Designing a minibinder for a MarR family transcriptional regulator from Tetrasphaera

The target was a MarR family transcriptional regulator from Tetrasphaera.

Target sequence: MLFGMPVADEPLDVLLGRALRQLRHQWGAGVGEVDLAPHQARALRIVHEDGPLRLSELARRLRIVPRSATEVADALQERSLVLRSPDPSDRRATLLEMTEHGRSVATEVGRMRREQAEAFFGRLSANDRASLHRILTELLDQGE

Starting binder sequence: DDEDEEEAEIYRKLLEFEDAFWINPDDDEIFRAFLEFVAEAYRRTDSPRIRRILLDALLDFFDFADEPFR

Backbone model:
């Protein structure tokens, strides 16, 4: 029913969903060029920005079950992008931290994300982009 | 052991479905593929542990159905 409607006639929630799908698809294709699945690229970014961090925290941030987070960490470690070590404060917990190679790949993934965002939002005027940023910020502040 | 390897493979497949749902949560073909994967894996295994993991994956999906499959 909603598929096939002209964009101008769609409700805002449908339009927002379509925009998000377009961004995610484009970003997924981009990170595929460096042989990363989307969840791997997201995980690498989290470790890059907020590491060292516990494997349980990675699972929470990705909204996946702990066993799936173990599979993500295994895949990243197999490619030498992260290291795992016991948490000194709780030896039953595992810490993830970046390698130098992981830092290089995370930087490239970040550059790809910026390029995709510029391509998508750069079609808007500067004023419209600023308005969109303000409006989305207002919506997210209320959703907390 | 063989059960541990089977378990890891199931979670790796679930991650592939998580990516697909993250990109396009409203795609009925992804949903059908997910259900087919779970049903086939359930039939192929004799392991009660693996069957439990597959049932839990279905339950987690129904608990969050409005988010990943809309």
């Amino acid at each position: 029913m909603l598929f096939g409607m002209p964009v101008a006639d769609e409700p805002l929630d449908v339009l927002l969903g379509r925009a998000l799908r377009q961004l995610r698809h484009q970003w997924g294709a981009g990170v595929g060029e460096v042989d990363l699945a989307p969840h791997q690229a997201r995980a690498l970014r989290i470790v890059h920005e907020d590491g060292p961090l516990r494997l349980s925290e990675l699972a929470r941030r990705l909204r996946i079950v702990p066993r799936s987070a173990t599979e993500v960490a295994d895949a990243l470690q197999e490619r030498s992008l992260v290291l795992r070590s016991p948490d000194p404060s709780d030896r039953r917990a595992t810490l993830l931290e970046m390698t130098e190679h992981g830092r290089s790949v995370a930087t490239e993934v970040g550059r790809m994300r910026r390029e995709q965002a510029e391509a998508f939002f750069g079609r808007l005027s500067a004023n419209d982009r600023a308005s969109l940023h303000r409006i989305l910020t207002e919506l997210l502040d209320q959703g907390e | 052991d063989d059960e541990d390897e089977e378990e890891a493979e199931i979670y790796r497949k679930l991650l592939e479905f998580e990516d697909a749902f993250w990109i396009n949560p409203d795609d009925d073909e992804i949903f059908r593929a997910f259900l087919e994967f779970v049903a086939e894996a359930y039939r192929r295994t004799d392991s009660p542990r693996i069957r439990r993991i597959l049932l839990d994956a279905l339950l987690d999906f129904f608990d969050f159905a409005d988010e990943p499959f809309r």

Every structure and every outcome described here was computed, and none was measured.

The first round, W22E+N24D, ranked worse than the starting design, which remained the template. The binder's W22, in its first helix, had rested against target R24, W27 and R42, while N24, in the following loop, lay against target R21. The variant could not be placed reliably, so its contacts were unknown. Losing the broad tryptophan ring was a plausible cause, though the two substitutions were not separated.

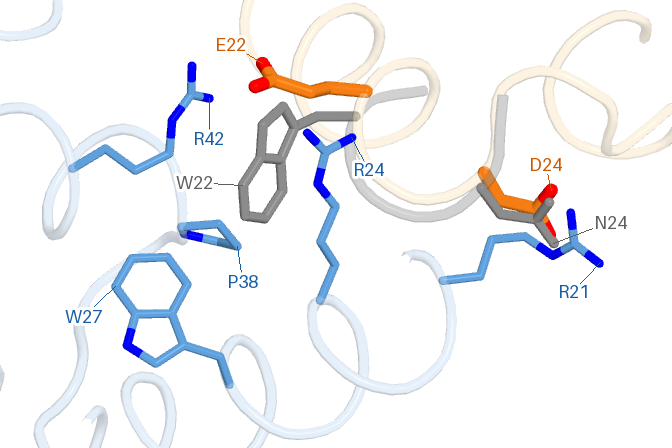
W22E+N24D laid onto the earlier design's pose near target R21, R24, W27 and R42, with old side chains gray, new ones orange and target residues blue. Only one of the repeated predictions is pictured each time, with dashes for its possible hydrogen bonds; a bond that most other predictions lack is treated as absent in the text.

Next, A8R+D66A ranked better and became the template. In the first helix, A8 had only grazed target E71, whereas the longer arginine packed against it, despite nearing the like charge of target R67. Binder position 66 had no lasting contact either way. Both substitutions made the binder less negative, and either could have helped.

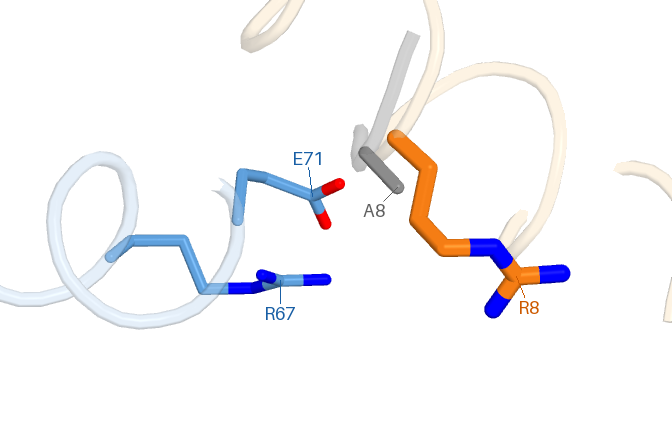
A8R beside target R67 and E71.

L35V+A57V was predicted to strengthen binding and was also kept. Neither position, in the second and third helices respectively, engaged the target before or after. Elsewhere, binder E7 settled against target R67 and binder D60 against target V65, while R8 left its like-charged neighbor and E18 lost its packing on target I64. Repacking within the binder may have shifted the fit.

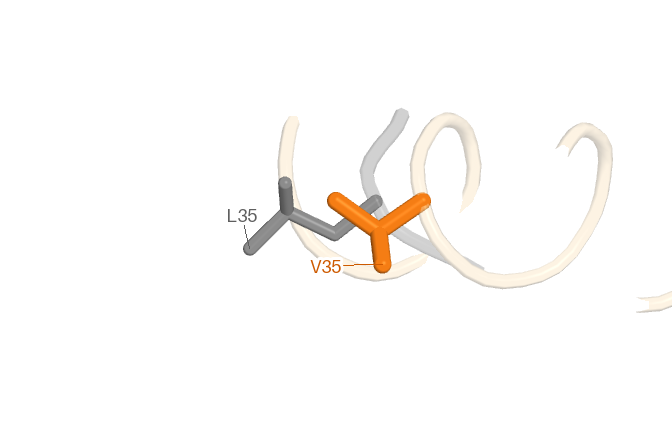
L35V, with no target residue close enough to be drawn.

F21L+N24D+E67R was computed to be favorable, giving a new template. Where asparagine had only brushed target R21, the binder's D24 packed against it and formed a salt bridge, a natural pairing of opposite charges. Binder position 21 stayed out of contact, and E67R, in the tail, gave up a salt bridge to target R63. Individual shares were unclear, but N24D could evidently belong to an improved design.

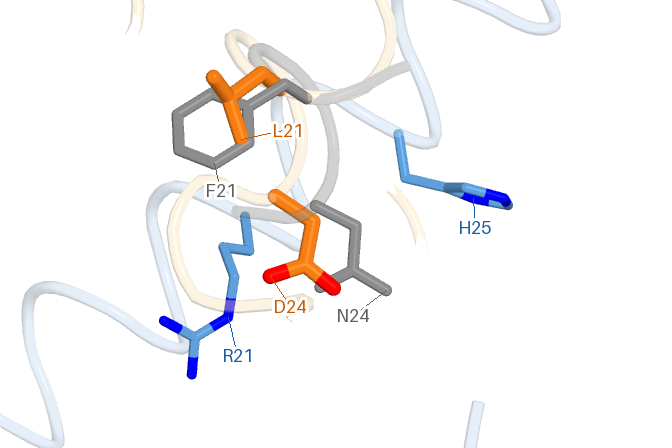
N24D and F21L near target R21 and H25.

L14Y+D60Q ranked far worse and was dropped. The tyrosine, in the first helix, merely skimmed target S68, as leucine had, and the glutamine, in the third, lay on target V65, as aspartate had. Meanwhile, binder Y11 gained contact with target E71, but L15 came off target S68 and D24 lost its salt bridge. The larger ring may have disturbed its neighbors without finding a seat of its own.

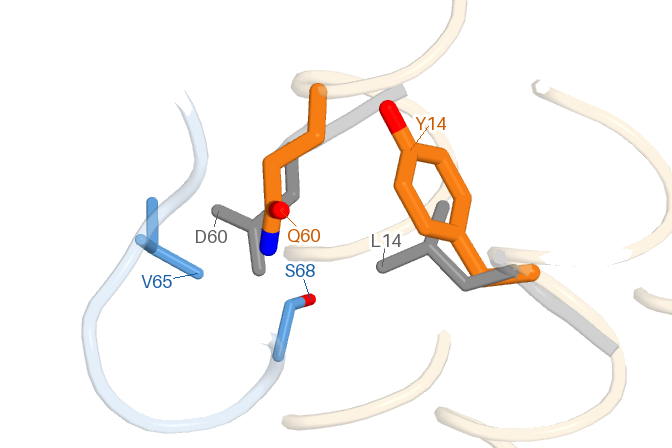
D60Q and L14Y near target V65 and S68.

L14Y+D56E, too, was predicted to weaken binding greatly, and the template stayed. Again the tyrosine hardly reached target S68, and binder position 56, in the third helix, had no stable contact with either acid. The contacts explained little, but suspicion fell on the substitution these two rounds shared.

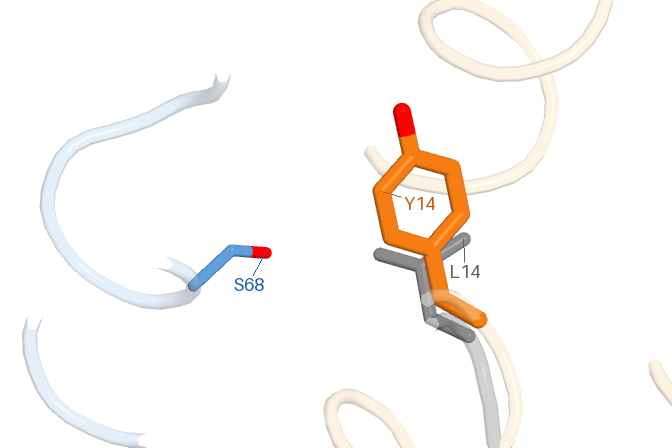
L14Y next to target S68.

D56E+D60Q left the ranking essentially unchanged and was not adopted. Binder position 56 remained uninvolved, and position 60 still rested on target V65. Since this pair was tolerated, the tyrosine was the likeliest source of the two preceding losses.

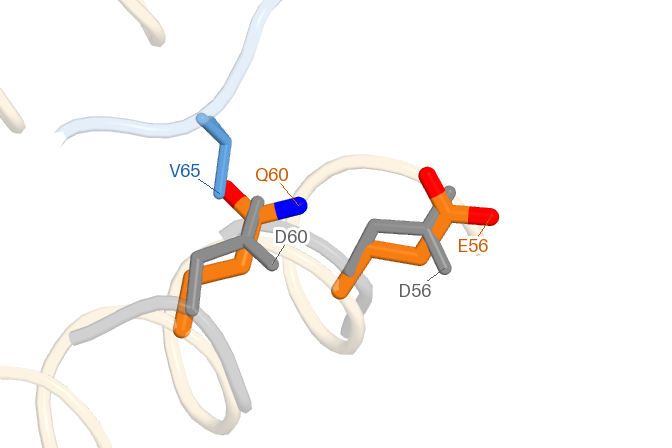
D60Q and D56E, with target V65.

L14Y+E18M+D60Q ranked better and became the template. This time Y14 packed against target I64, V65 and S68 and hydrogen-bonded to the backbone of V65. Binder Q60 now lay against target I64 as well as V65 and hydrogen-bonded to the backbone of target R63.

Only E18M distinguished this variant from L14Y+D60Q, so it made the difference in that setting, although methionine itself just grazed target R63 and I64. Position 18 sat a helical turn from position 14, and replacing its charge with a flexible, nonpolar side chain probably let the ring settle on this hydrophobic patch.

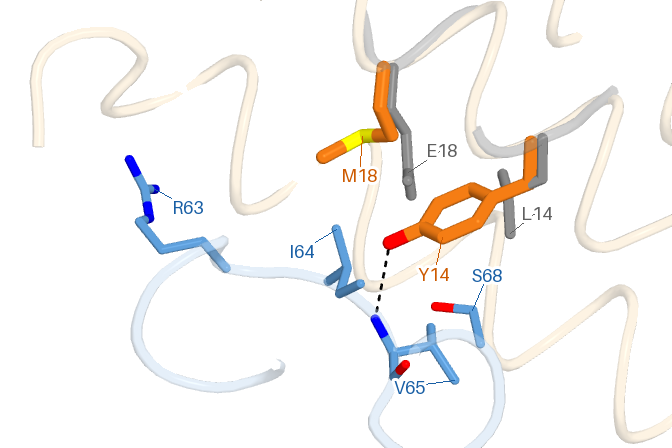
L14Y and E18M beside target R63, I64, V65 and S68.

P68L alone was predicted to destabilize the complex severely and was discarded. This proline in the binder's tail had made only glancing contact with target R24 and R63, and leucine made none that lasted. The neighboring binder R67 traded its backbone hydrogen bond to target R63 for simple packing. Proline restricts the backbone, so its likely job was to hold the tail in shape.

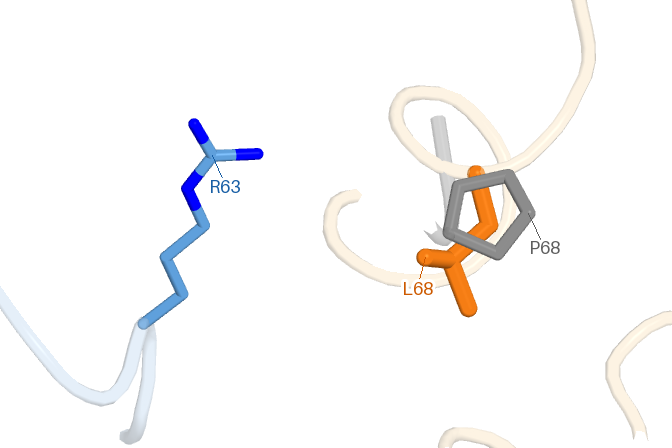
P68L near target R63.

Y14P+W22Y+R67D ranked worse, leaving the template in place. Proline lost all of Y14's contacts and, unlike in the tail, sat within a helix, where it tends to be disruptive. Y22 retained tryptophan's contacts with target R24, W27 and R42, and binder D67 retained the backbone hydrogen bond to target R63. That made Y14P the leading suspect, though it was not tested alone.

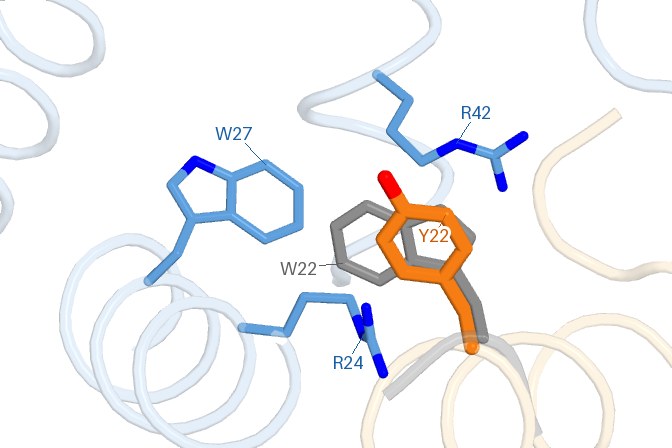
W22Y among target R24, W27 and R42.

D2E+W22E+P68L was computed to be highly unfavorable and was set aside. Binder position 2 never engaged the target. E22 kept the backbone hydrogen bond to target R24 and formed a salt bridge with target R42, but lost the ring's packing, and Y14 came away from target I64 and V65. Because P68L was so costly by itself, the cost of W22E could not be read off.

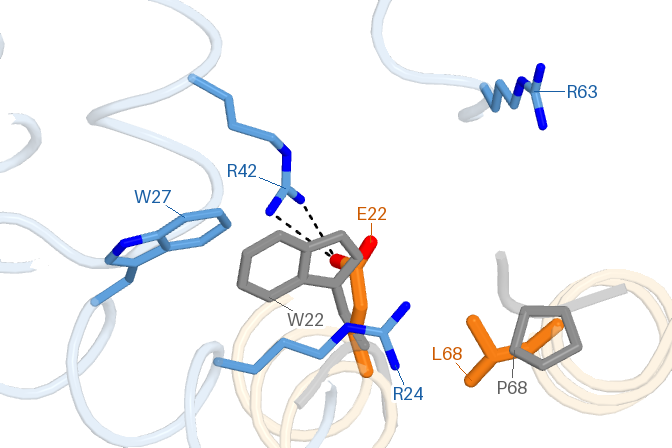
W22E and P68L, with target R24, W27, R42 and R63.

The single substitution R70E was predicted to stabilize the complex and was carried forward. The binder's terminal arginine had pressed against target R63, positive beside positive, whereas glutamate made only slight contact. No new salt bridge appeared, so the gain probably came from relieving repulsion.

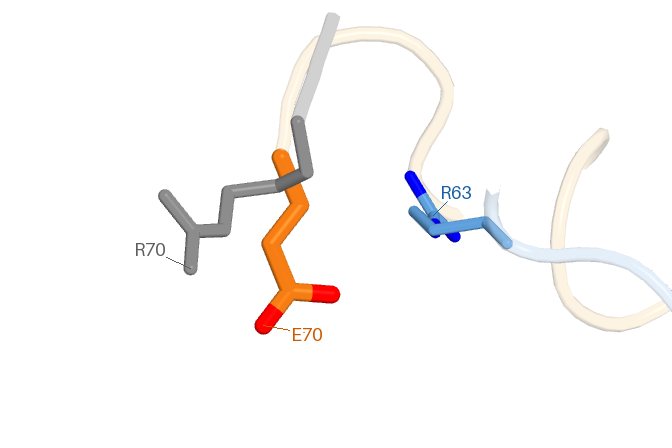
R70E near target R63.

E7P+R12K+F64I ranked far below the new template and was rejected. Proline, in the first helix, lost a faint contact with target R67. K12 still lay against target E71 but lacked arginine's salt bridge. In the third helix, isoleucine only skimmed target R63 and I64, where phenylalanine had packed on R63, and the bonds from binder Q60 and D63 to that arginine disappeared. Any of the three substitutions might have contributed.

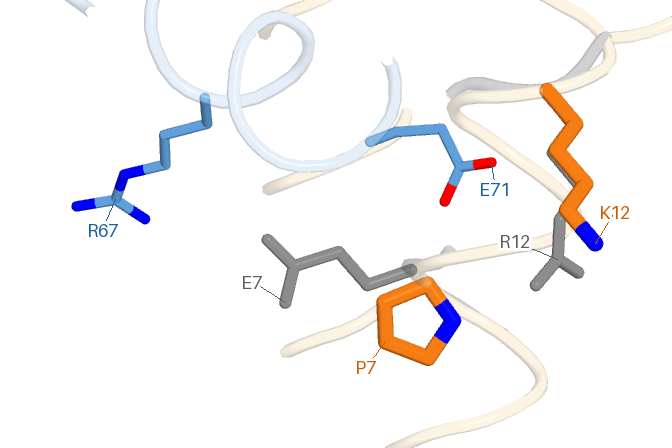
R12K and E7P near target R67 and E71.

With Y11H+W22L+P68L, predicted binding weakened sharply, and the template held. H11 preserved tyrosine's packing on target R67, S68 and E71 and added a hydrogen bond to S68. L22 kept the backbone hydrogen bond to target R24 but none of the ring's packing, and the tail again lost its proline. Those losses could well have hidden any benefit from histidine.

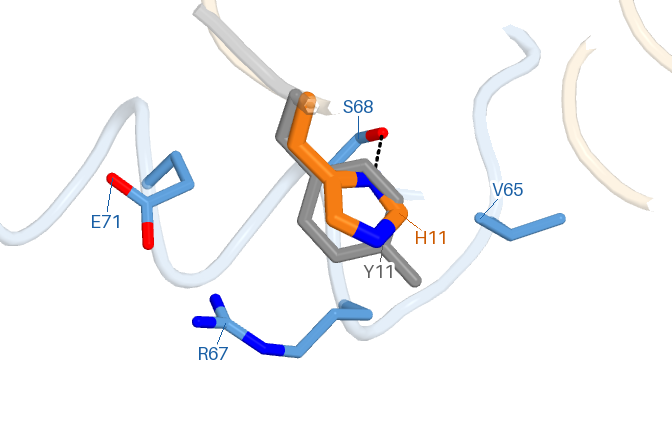
Y11H among target V65, R67, S68 and E71.

R12E+L15A+P68R also ranked far worse and was not kept. E12 lost contact with target E71, as one would expect when a salt bridge gives way to two acids. Binder L15 had nestled among target H39, I64, E71 and V72, but the small alanine reached only H39. Arginine at binder position 68 found no steady partner. Each change had a plausible cost, and none was isolated.

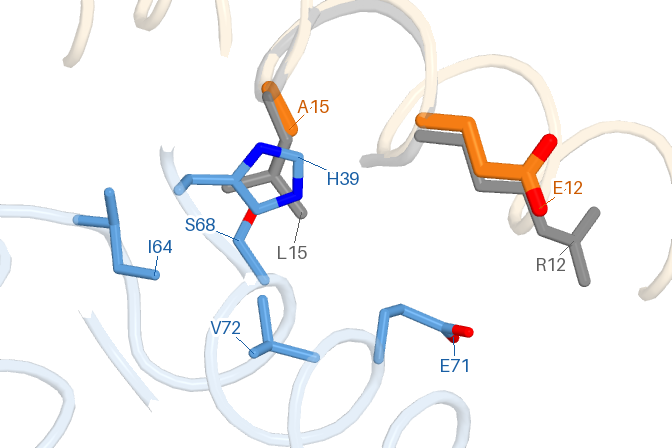
L15A and R12E, with target H39, I64, S68, E71 and V72.

Y14S+W22E was predicted to destabilize the complex greatly, so the template remained. Serine kept none of Y14's contacts with target I64, V65 and S68. E22 again paired with target R42 but lost both the packing and the backbone hydrogen bond to target R24. Here the tail proline was intact, suggesting that a salt bridge could not make up for removing both rings.

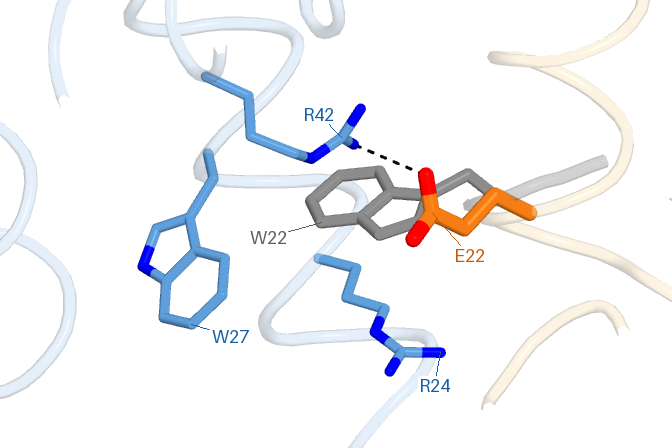
W22E beside target R24, W27 and R42.

R8K+Y14I was computed to be unfavorable and was dropped. K8 packed on target E71, which arginine had by now only brushed. I14, however, just grazed target S68, losing tyrosine's packing and its hydrogen bond to the backbone of target V65. The pattern suggested that this position needed reach and a polar tip as well as hydrophobicity.

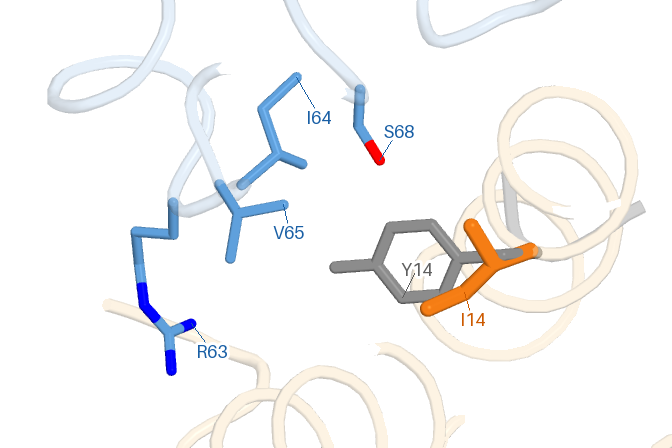
Y14I near target R63, I64, V65 and S68.

L15I+F64K ranked far worse and did not replace the template. Isoleucine, which branches closer to the backbone than leucine, touched target H39 and S68 but lost I64, E71 and V72. Binder K64 still lay on target R63, now with a like charge, and Q60 lost its hydrogen bond there. Poor shape, repulsion or both could have been responsible.

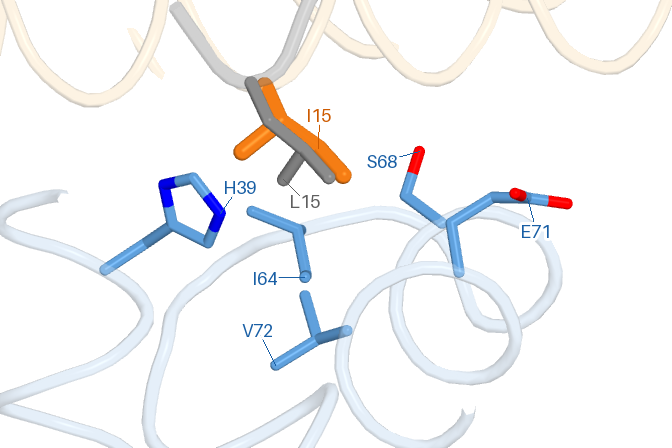
L15I among target H39, I64, S68, E71 and V72.

The best design overall was therefore the template reached with R70E. It carried A8R+L14Y+E18M+F21L+N24D+L35V+A57V+D60Q+D66A+E67R+R70E, had a confidently predicted interface, and ranked far better than the start.

Final binder sequence: DDEDEEEREIYRKYLEFMDALWIDPDDDEIFRAFVEFVAEAYRRTDSPRIRRILLDVLLQFFDFAARPFE

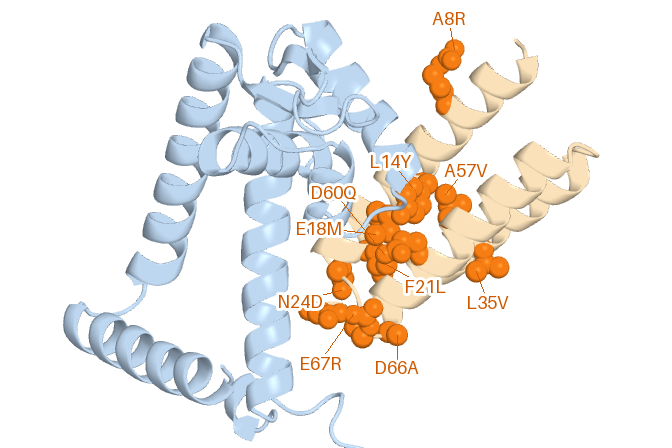
The final complex, with the target pale blue, the binder pale orange and the side chains that differ from the start as orange spheres.

So what did this target want from a binder? The predictions favored a first helix presenting large, well-fitted side chains: an aromatic at 11 against target R67, S68 and E71, arginine at 12 for target E71, leucine at 15 among target H39, I64 and V72, and tryptophan at 22 across target R24, W27 and R42. Tyrosine at 14 suited target I64 and V65, but was favored only with methionine at 18. Binder D19, hydrogen-bonded to target H39, and I23, against target R24 and H25, also contributed contacts but were never varied.

Beyond that helix, the predictions favored aspartate at binder position 24 for target R21, and a third helix and tail that gathered around target R63 with Q60, D63 and F64, while the unvaried F69 rested on target L20. Proline at 68 and glutamate at 70 had the most direct support, each from a single substitution. The predictions argued against replacing that proline or restoring arginine at 70 and, less directly, against shrinking the side chains at 14, 15 and 22, putting proline in the first helix, or facing target E71 with an acid.